# Mutating an antibody against a CooT family nickel-binding protein

The surface this antibody Fv covers on its target, a bacterial CooT family nickel-binding protein, is mostly strand, with leucines lying among charged side chains beside a short serine loop. All structures and outcomes here come from a computer model, and none has been tested in the laboratory.

Target sequence: MCQSNAYLLDSSGDEKLLMEDVSLITPLPDGEVELVGLFGDRLTIKAGIKEMDLLKHRIIMSGTDS

Starting antibody: VH: QVQLVQSGAEVKKPGASVKVSCKASGYTFTDYYIHWVRQAPGQGLEWMGWINTDSGNTNYAQKFQGRVTMTRDTSISTAYMELSRLRSDDTAVYYCARAEMAKSPYFSKYFDYWGQGTLVTVSS VL: DIQMTQSPSSLSASVGDRVTITCRASQSVVKYLNWYQQKPGKAPKLLIYAASTLQSGVPSRFSGSGSGTDFTLTISSLQPEDFATYYCQQDLLDPLTFGQGTKVEIK

Predicted complex (target, then binder):
């Protein structure tokens, strides 16, 4: 599977890059998710998956308030 | 040169409302959000919310939800913040600040220009 | 909500000193971290955005570093005009949140 970039969509509709080339996404308790990149870099944030457009290699996340 | 000029200081009684204006010049008003940030005397900065000056859409901090209304008039490049049901702990300097709207997915909401601040004093 | 904690709350230093101020986020903000300077009676002034990018017109003695949860503002050689309060601010998620501030006093 081609890796996708993860972006955070805020309430204004603007996107912020969270991580390039995401290899794993693991849902966690309390509205968190862990992202793991191609080289093993990790990011845990309070956000959920809103949309995955795999043809465009984009994963859109949105914030979850615990 | 970019400038945000706010309305003058106000003295209010508890229970009243206040409307602070922020007039922008030197740039395209609808290319930037206007954020409102307040600072109680001797205290730090507290974010209140933003308005998208193009669409009119807003987002408010939960603390102010139901008491704050942010509006704008694009014909005069002016943003407004109205805070209702004032209480003594609303005494603060209220700032407007701009943040550029994203032109790419790499967007940051930093405040490169601020108004001079408007002191609102709420006392009985 | 992302809590931002600055350290120290205040400090005194002499002209020419290297000063460091730290900012810790309660969760990762990636690099979405800004620094402001505020002098008494004045609006805040942007120094650094995106953790390490120096704003135009800001002297090169100011620098920022860090990513994730831990960030540092450094003044390499403190000048008399650097007496001010400094704030970090995250812009990853609404509500945008500021640290409580660090007051820098000149000895």
């Amino acid at each position: 599977m081609c890796q996708s970039n993860a972006y955070l969509l805020d309430s204004s509709g603007d996107e912020k890059l969270l991580m390039e080339d995401v290899s794993l996404i693991t849902p966690l308790p309390d509205g968190e998710v862990e992202l793991v990149g191609l080289f093993g870099d990790r990011l845990t944030i309070k956000a959920g998956i809103k949309e995955m457009d795999l043809l465009k290699h984009r994963i859109i996340m949105s914030g979850t308030d615990s | 040169q970019v400038q945000l000029v706010q309305s003058g200081a106000e003295v209010k009684k508890p229970g009243a409302s206040v409307k602070v204006s922020c007039k922008a010049s030197g740039y395209t008003f609808t290319d930037y959000y206007i954020h409102w940030v307040r600072q109680a005397p001797g205290q730090g900065l507290e974010w209140m919310g933003w308005i998208n000056t193009d669409s009119g859409n807003t987002n408010y901090a939960q603390k102010f939800q139901g008491r704050v209304t942010m509006t704008r008039d694009t014909s005069i490049s002016t943003a407004y913040m109205e805070l209702s049901r004032l209480r003594s702990d609303d005494t603060a300097v209220y700032y407007c600040a701009r943040a550029e709207m994203a032109k790419s997915p790499y967007f940051s909401k930093y405040f490169d220009y601020w108004g001079q601040g408007t002191l609102v004093t709420v006392s009985s | 909500d992302i809590q931002m904690t600055q350290s120290p709350s205040s400090l005194s230093a002499s002209v020419g000193d290297r000063v460091t101020i730290t900012c810790r986020a309660s969760q990762s903000v990636v690099k979405y971290l800004n620094w402001y300077q505020q002098k008494p009676g004045k609006a805040p002034k942007l120094l650094i955005y995106a953790a390490s990018t120096l704003q135009s017109g800001v002297p090169s003695r100011f620098s920022g570093s860090g990513s994730g949860t831990d960030f540092t503002l450094t003044i390499s050689s403190l000048q008399p005009e650097d007496f001010a309060t400094y704030y970090c601010q995250q812009d990853l998620l609404d509500p945008l949140t500021f640290g409580q501030g660090t007051k820098v006093e000149i000895k």

Numbering is sequential along each chain. Antibody residues are marked heavy-chain or light-chain, and the rest are the target's. Each variant is built on, and compared with, the best design so far: the incumbent.

## Light-chain Leu93Ile

Does moving a side-chain branch in CDR-L3 matter?

Prediction: Computed binding holds steady, and the incumbent stays. Both isomers rest against target Leu8.

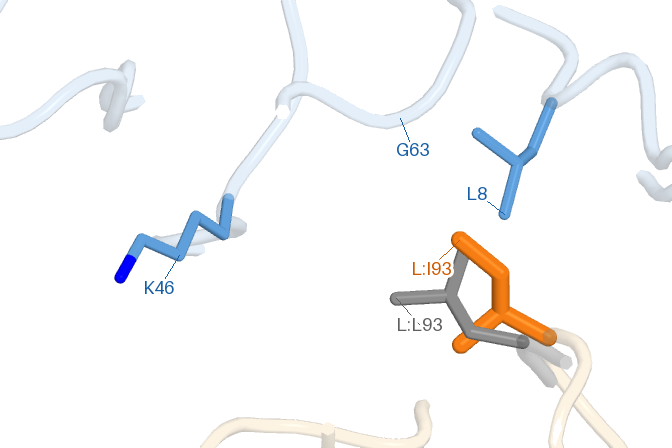
Light-chain Leu93Ile, old side chain gray and new orange, with target Leu8, Lys46 and Gly63 in blue. In every panel, a dashed line is a polar contact in that particular model; a bond that most other predictions lack is treated as absent in the text.

## Light-chain Ser28Asn and Tyr32Phe

What if CDR-L1 gains an amide and loses a ring hydroxyl?

Prediction: The score is about level, so neither is kept. The asparagine meets Leu43. The phenylalanine still touches Lys16 but lacks tyrosine's hydrogen bond to the Leu17 backbone, suggesting that bond is dispensable.

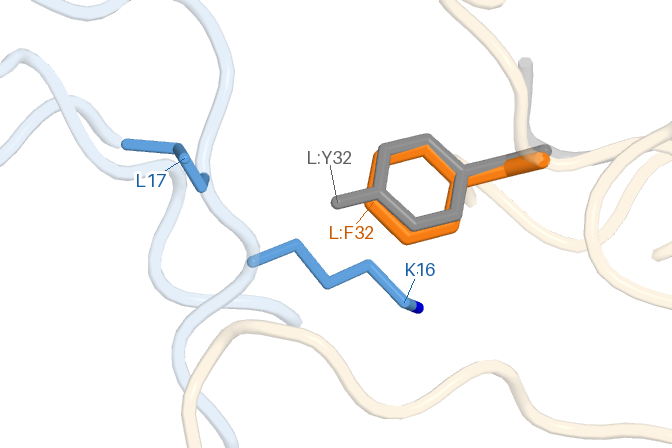
Light-chain Tyr32Phe with target Lys16 and Leu17.

## Heavy-chain Lys109Tyr, light-chain Ser28Ala

How does tyrosine in CDR-H3 fare alongside alanine in CDR-L1?

Prediction: Expected affinity hardly moves, leaving the incumbent in place. Hydrogen bonds to Ser12 and Asp14 replace the lysine's salt bridge to Asp10, perhaps an even trade. The alanine, like the serine, only grazes the target.

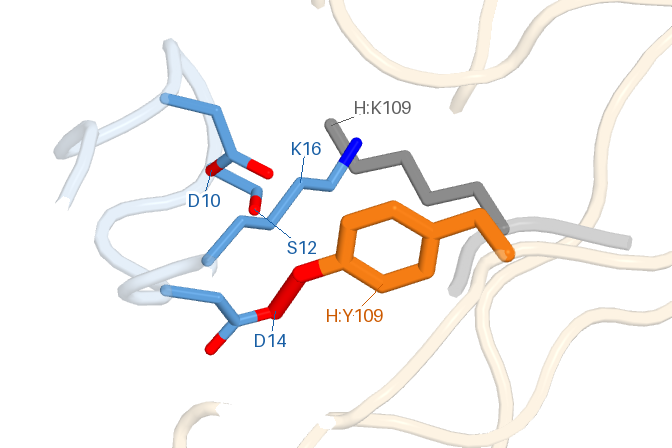
Heavy-chain Lys109Tyr with target Asp10, Ser12, Asp14 and Lys16.

## Heavy-chain Ala102Glu

What does an added acid do in CDR-H3?

Prediction: Modelled binding is essentially unchanged, and alanine stays. It sits against Asp14, which the glutamate scarcely reaches.

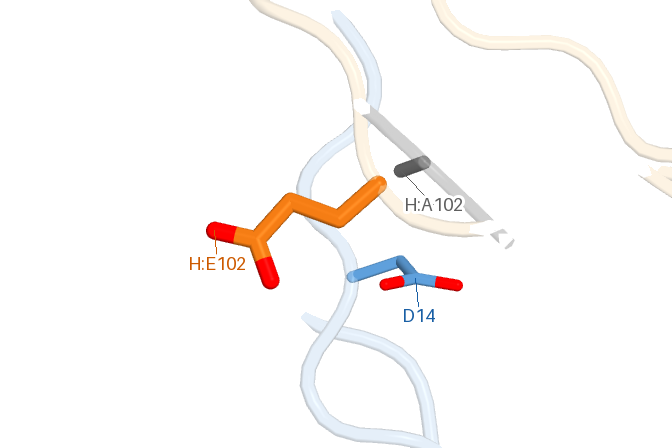
Heavy-chain Ala102Glu with target Asp14.

## Heavy-chain Ala99Leu and Met101Thr

What if one CDR-H3 side chain grows while another shrinks?

Prediction: Computed binding goes up, making this the incumbent. Neither position had a steady contact, and now they merely brush Ser12 and Asp14. Heavy-chain Lys109 gains a salt bridge to Asp14, while heavy-chain Tyr33 loses its hydrogen bonds. The benefit may be indirect, and neither mutation can be credited alone.

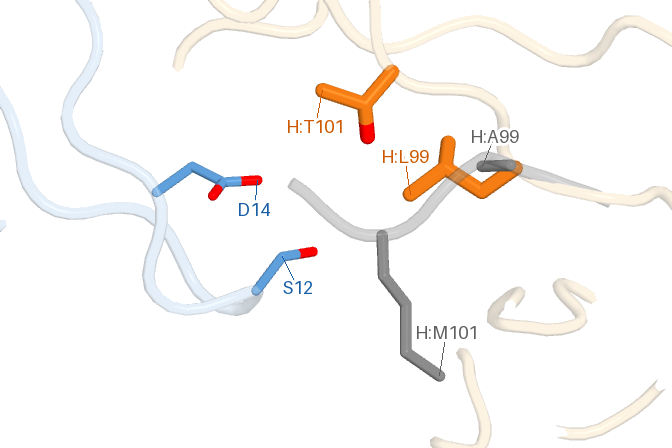
Heavy-chain Ala99Leu and Met101Thr with target Ser12 and Asp14, the old binder overlaid on the new pose.

## Heavy-chain Thr101Asp, light-chain Asp94Gln

What follows when CDR-H3 gains an acid and CDR-L3 loses one?

Prediction: The modelled interface deteriorates, and both are dropped. The glutamine preserves a hydrogen bond to Ser11, but the new aspartate lies near Asp14, where repulsion is plausible.

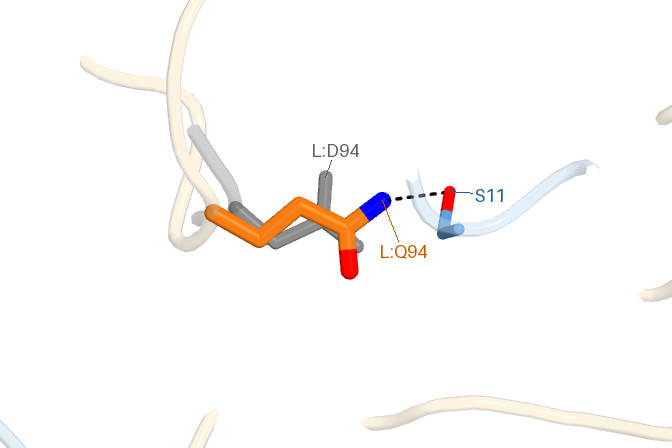
Light-chain Asp94Gln with target Ser11.

## Heavy-chain Tyr106Gln, light-chain Ser28Asn

Do amides suit these CDR-H3 and CDR-L1 positions?

Prediction: The pair is expected to reduce affinity and is set aside. The glutamine gives up tyrosine's contact with Leu17, probably the main cost, since the asparagine meets Leu43 as it did in an earlier neutral variant.

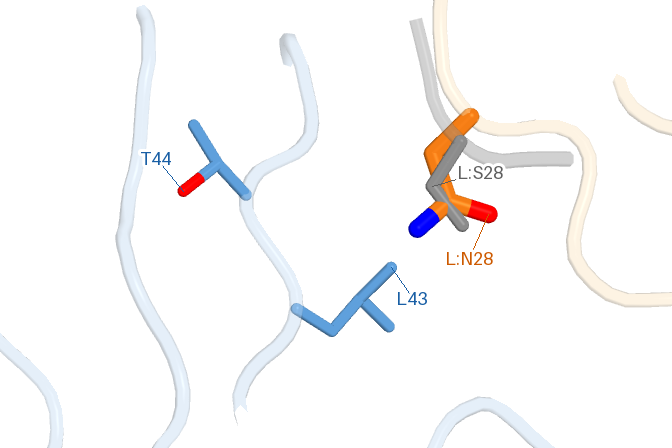
Light-chain Ser28Asn with target Leu43 and Thr44.

## Light-chain Tyr32Val and Leu92Ile

What about beta-branched side chains in CDR-L1 and CDR-L3?

Prediction: Computed binding goes down sharply, so the incumbent stands. The tyrosine lay against Lys16 and Leu17, the leucine against Leu8 and Ile45. The variant cannot be placed reliably, leaving its contacts unknown.

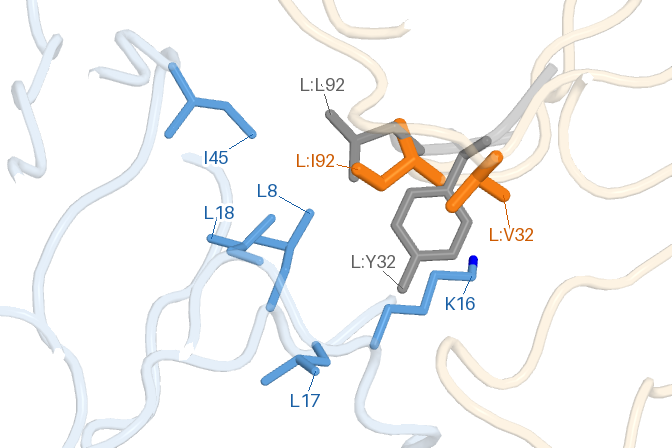
Light-chain Tyr32Val and Leu92Ile with target Leu8, Lys16, Leu17, Leu18 and Ile45.

## Heavy-chain Phe107Leu, light-chain Tyr32Leu

Can leucines replace rings in CDR-H3 and CDR-L1?

Prediction: The variant is far inferior by the score and is discarded. Both leucines touch Lys16, but the old hydrogen bonds to Lys16 and Leu17 vanish. Flat rings may fit this strand better.

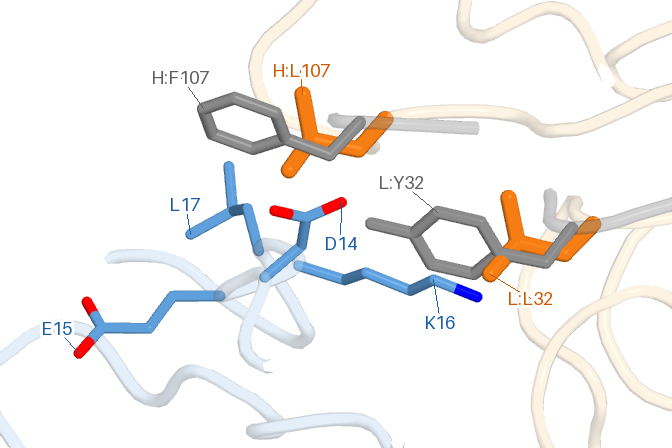
Heavy-chain Phe107Leu and light-chain Tyr32Leu with target Asp14 through Leu17.

## Heavy-chain Thr101Ala and Lys109Tyr

How does the CDR-H3 tyrosine fare with a nearby alanine?

Prediction: The pair is predicted to diminish binding greatly and is rejected. No dependable pose emerges. Removing the lysine now sacrifices salt bridges to both Asp10 and Asp14, which may make it costlier than before.

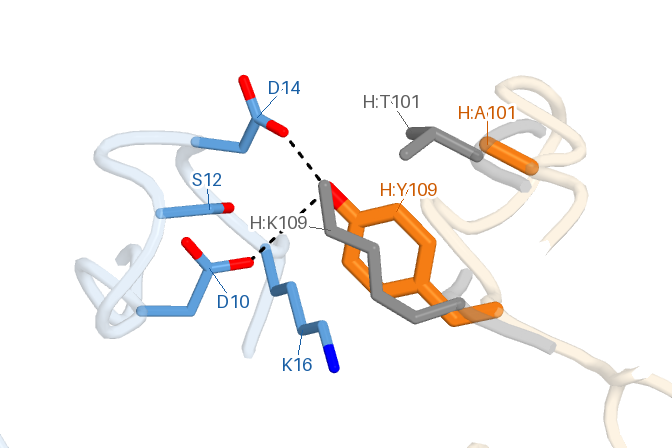
Heavy-chain Thr101Ala and Lys109Tyr with target Asp10, Ser12, Asp14 and Lys16.

## Heavy-chain Tyr33Gln, light-chain Val30Ser

What do smaller, polar residues bring to CDR-H1 and CDR-L1?

Prediction: Computed binding goes down, and neither is kept. The glutamine hydrogen-bonds to Ser12, where tyrosine had packed. The serine loses valine's close fit with Leu18 and Leu43, which likely prefer a nonpolar neighbour.

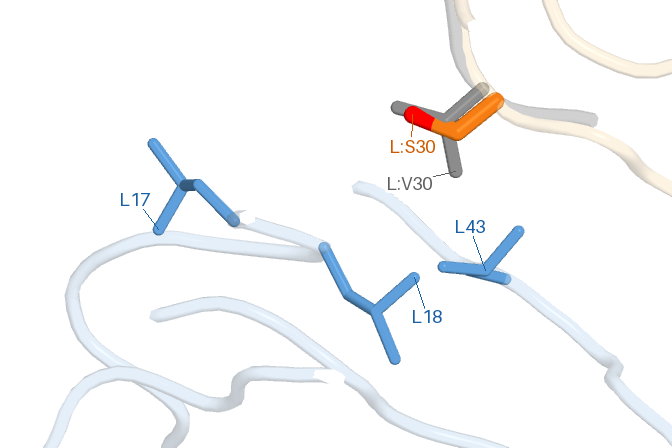
Light-chain Val30Ser with target Leu17, Leu18 and Leu43.

## Light-chain Tyr32His

Will a different ring serve in CDR-L1?

Prediction: Histidine is inferior by the score, so tyrosine stays. The Lys16 contact and the hydrogen bond to Leu17 survive, but packing against Leu17 and some heavy-chain contacts go. That hydrogen bond apparently does not suffice.

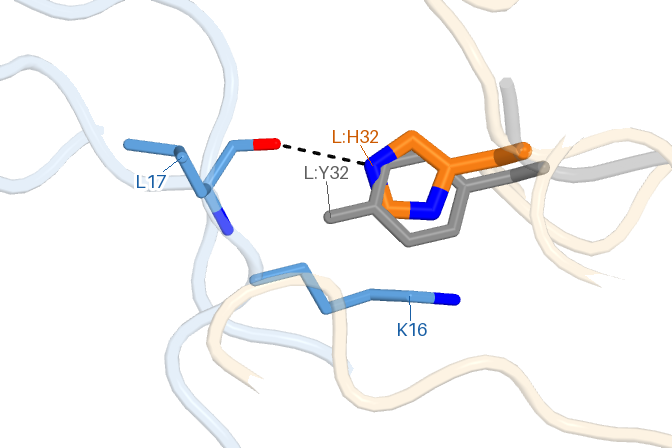
Light-chain Tyr32His with target Lys16 and Leu17.

## Light-chain Asp91Ser and Leu93Pro

How does CDR-L3 respond to serine and proline?

Prediction: The modelled interface deteriorates badly, and the incumbent remains. The aspartate's salt bridge to Lys16 and the leucine's contact with Leu8 disappear, as does the bond from light-chain Asp94 to Ser11. Proline may distort the loop, though its share is not isolated.

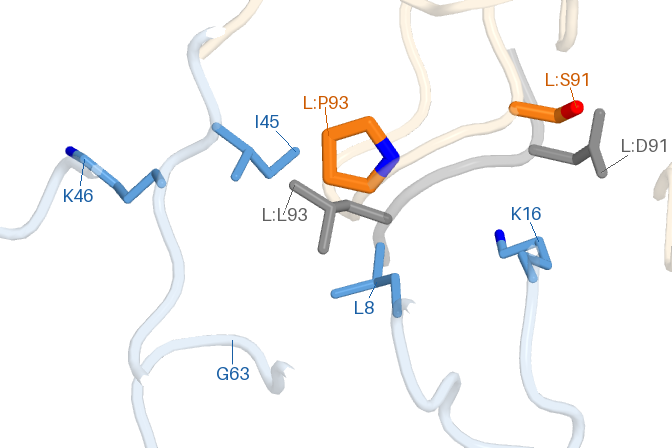
Light-chain Asp91Ser and Leu93Pro with target Leu8, Lys16, Ile45, Lys46 and Gly63.

## Heavy-chain Lys109Tyr, light-chain Leu92Asn

What if the CDR-H3 tyrosine comes with an asparagine in CDR-L3?

Prediction: Expected affinity falls steeply, and both are dropped. The lysine bridged Asp10 and Asp14, and the leucine covered Leu8 and Ile45. With the new pose uncertain, either loss could be responsible.

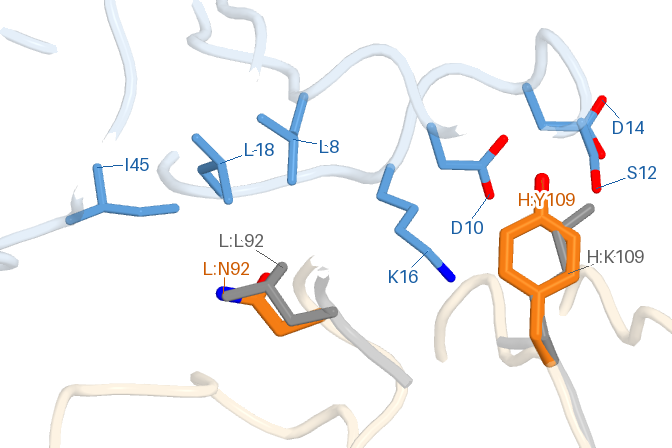
Heavy-chain Lys109Tyr and light-chain Leu92Asn, overlaid on the earlier pose, with target Leu8, Asp10, Asp14 and Ile45.

## Light-chain Tyr32Leu

What does this CDR-L1 leucine do alone?

Prediction: It is expected to reduce affinity severely and is not kept. Without the tyrosine against Lys16 and Leu17, the model finds no trustworthy pose. Given the earlier phenylalanine and histidine, a six-membered aromatic ring seems to be what matters.

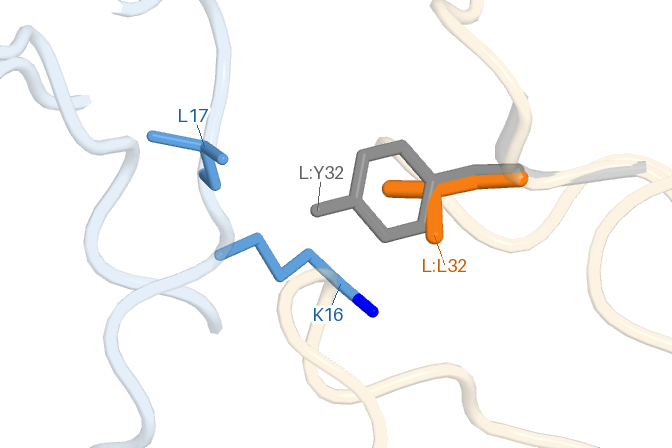
Light-chain Tyr32Leu, overlaid on the earlier pose, with target Lys16 and Leu17.

## Heavy-chain Ser108Tyr

What happens when a small CDR-H3 residue turns bulky?

Prediction: The mutation is predicted to boost binding and joins the incumbent. The serine grazed Lys16, whereas the tyrosine has no lasting target contact. Elsewhere, heavy-chain Trp50, Asn59 and Pro105 gain contacts with target Ser12, Ser11 and Leu17 respectively, although light-chain Asp91 loses its salt bridge and light-chain Tyr32 its packing against Leu17. The tyrosine may work by repositioning the loops.

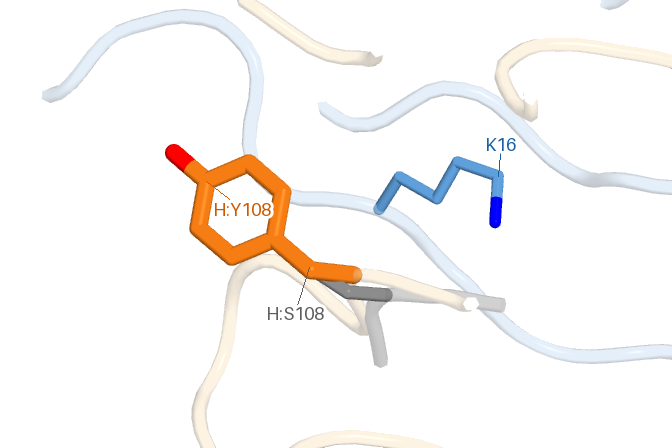
Heavy-chain Ser108Tyr with target Lys16.

## Heavy-chain Thr53Pro, light-chain Gln55His

What comes of proline in CDR-H2 and histidine in CDR-L2?

Prediction: Computed binding goes far down, so the incumbent holds. Neither position steadily touches the target before or after, so direct contacts offer no explanation. Heavy-chain Lys109 loses its bridge to Asp14, hinting at an indirect effect.

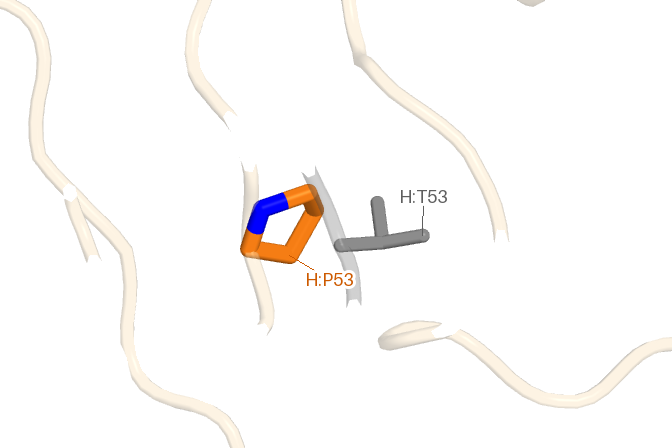
Heavy-chain Thr53Pro, with no target residue near enough to draw.

## Heavy-chain Phe107Lys, light-chain Tyr32Glu

Can charges take the place of rings in CDR-H3 and CDR-L1?

Prediction: The variant is greatly inferior by the score and is set aside. The rings covered the strand from Asp14 to Leu17. The charges could in principle pair with Asp14 and Lys16, but no reliable pose results, suggesting that ring packing matters more.

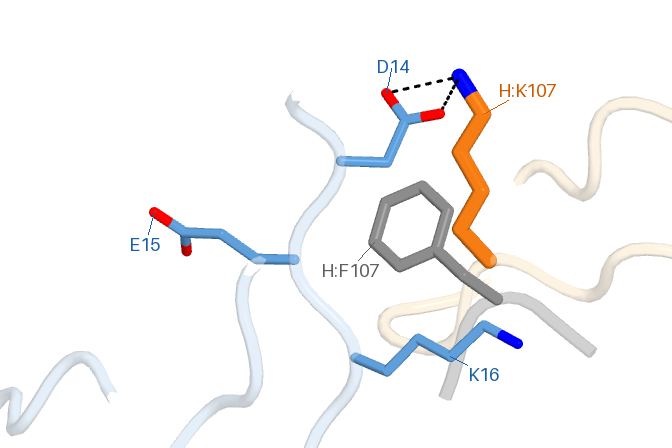
Heavy-chain Phe107Lys with target Asp14, Glu15 and Lys16.

## The final design and what the target wants

The best design carries heavy-chain Ala99Leu, Met101Thr and Ser108Tyr. It is far superior to the start by the score, and its interface is confidently predicted.

Final antibody: VH: QVQLVQSGAEVKKPGASVKVSCKASGYTFTDYYIHWVRQAPGQGLEWMGWINTDSGNTNYAQKFQGRVTMTRDTSISTAYMELSRLRSDDTAVYYCARLETAKSPYFYKYFDYWGQGTLVTVSS VL: DIQMTQSPSSLSASVGDRVTITCRASQSVVKYLNWYQQKPGKAPKLLIYAASTLQSGVPSRFSGSGSGTDFTLTISSLQPEDFATYYCQQDLLDPLTFGQGTKVEIK

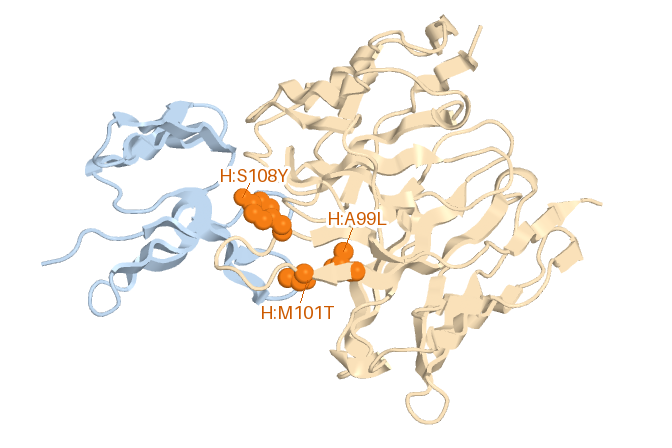
The final complex, target pale blue and binder pale orange, with the mutated side chains as orange spheres.

The predictions favor aromatic rings along the target strand from Asp14 to Leu17, most clearly at light-chain 32 and, judging from paired mutations, at heavy-chain 106 and 107. Beside them, heavy-chain Pro105 bonds backbone to backbone with Leu17. The predictions also appear to favor lysine at heavy-chain 109 once it reaches both Asp10 and Asp14, and nonpolar side chains at light-chain 30, 92 and 93 against Leu43 and Leu8. Heavy-chain Asn59 and light-chain Asp94 supply hydrogen bonds to Ser11.

The modelled gains come from CDR-H3 positions with little or no target contact, so the residues that support the interface deserve attention too. Predicted losses argue against an aliphatic side chain at light-chain 32 and, less certainly, against an acid at heavy-chain 101, charges in place of the rings, or proline at light-chain 93 or heavy-chain 53.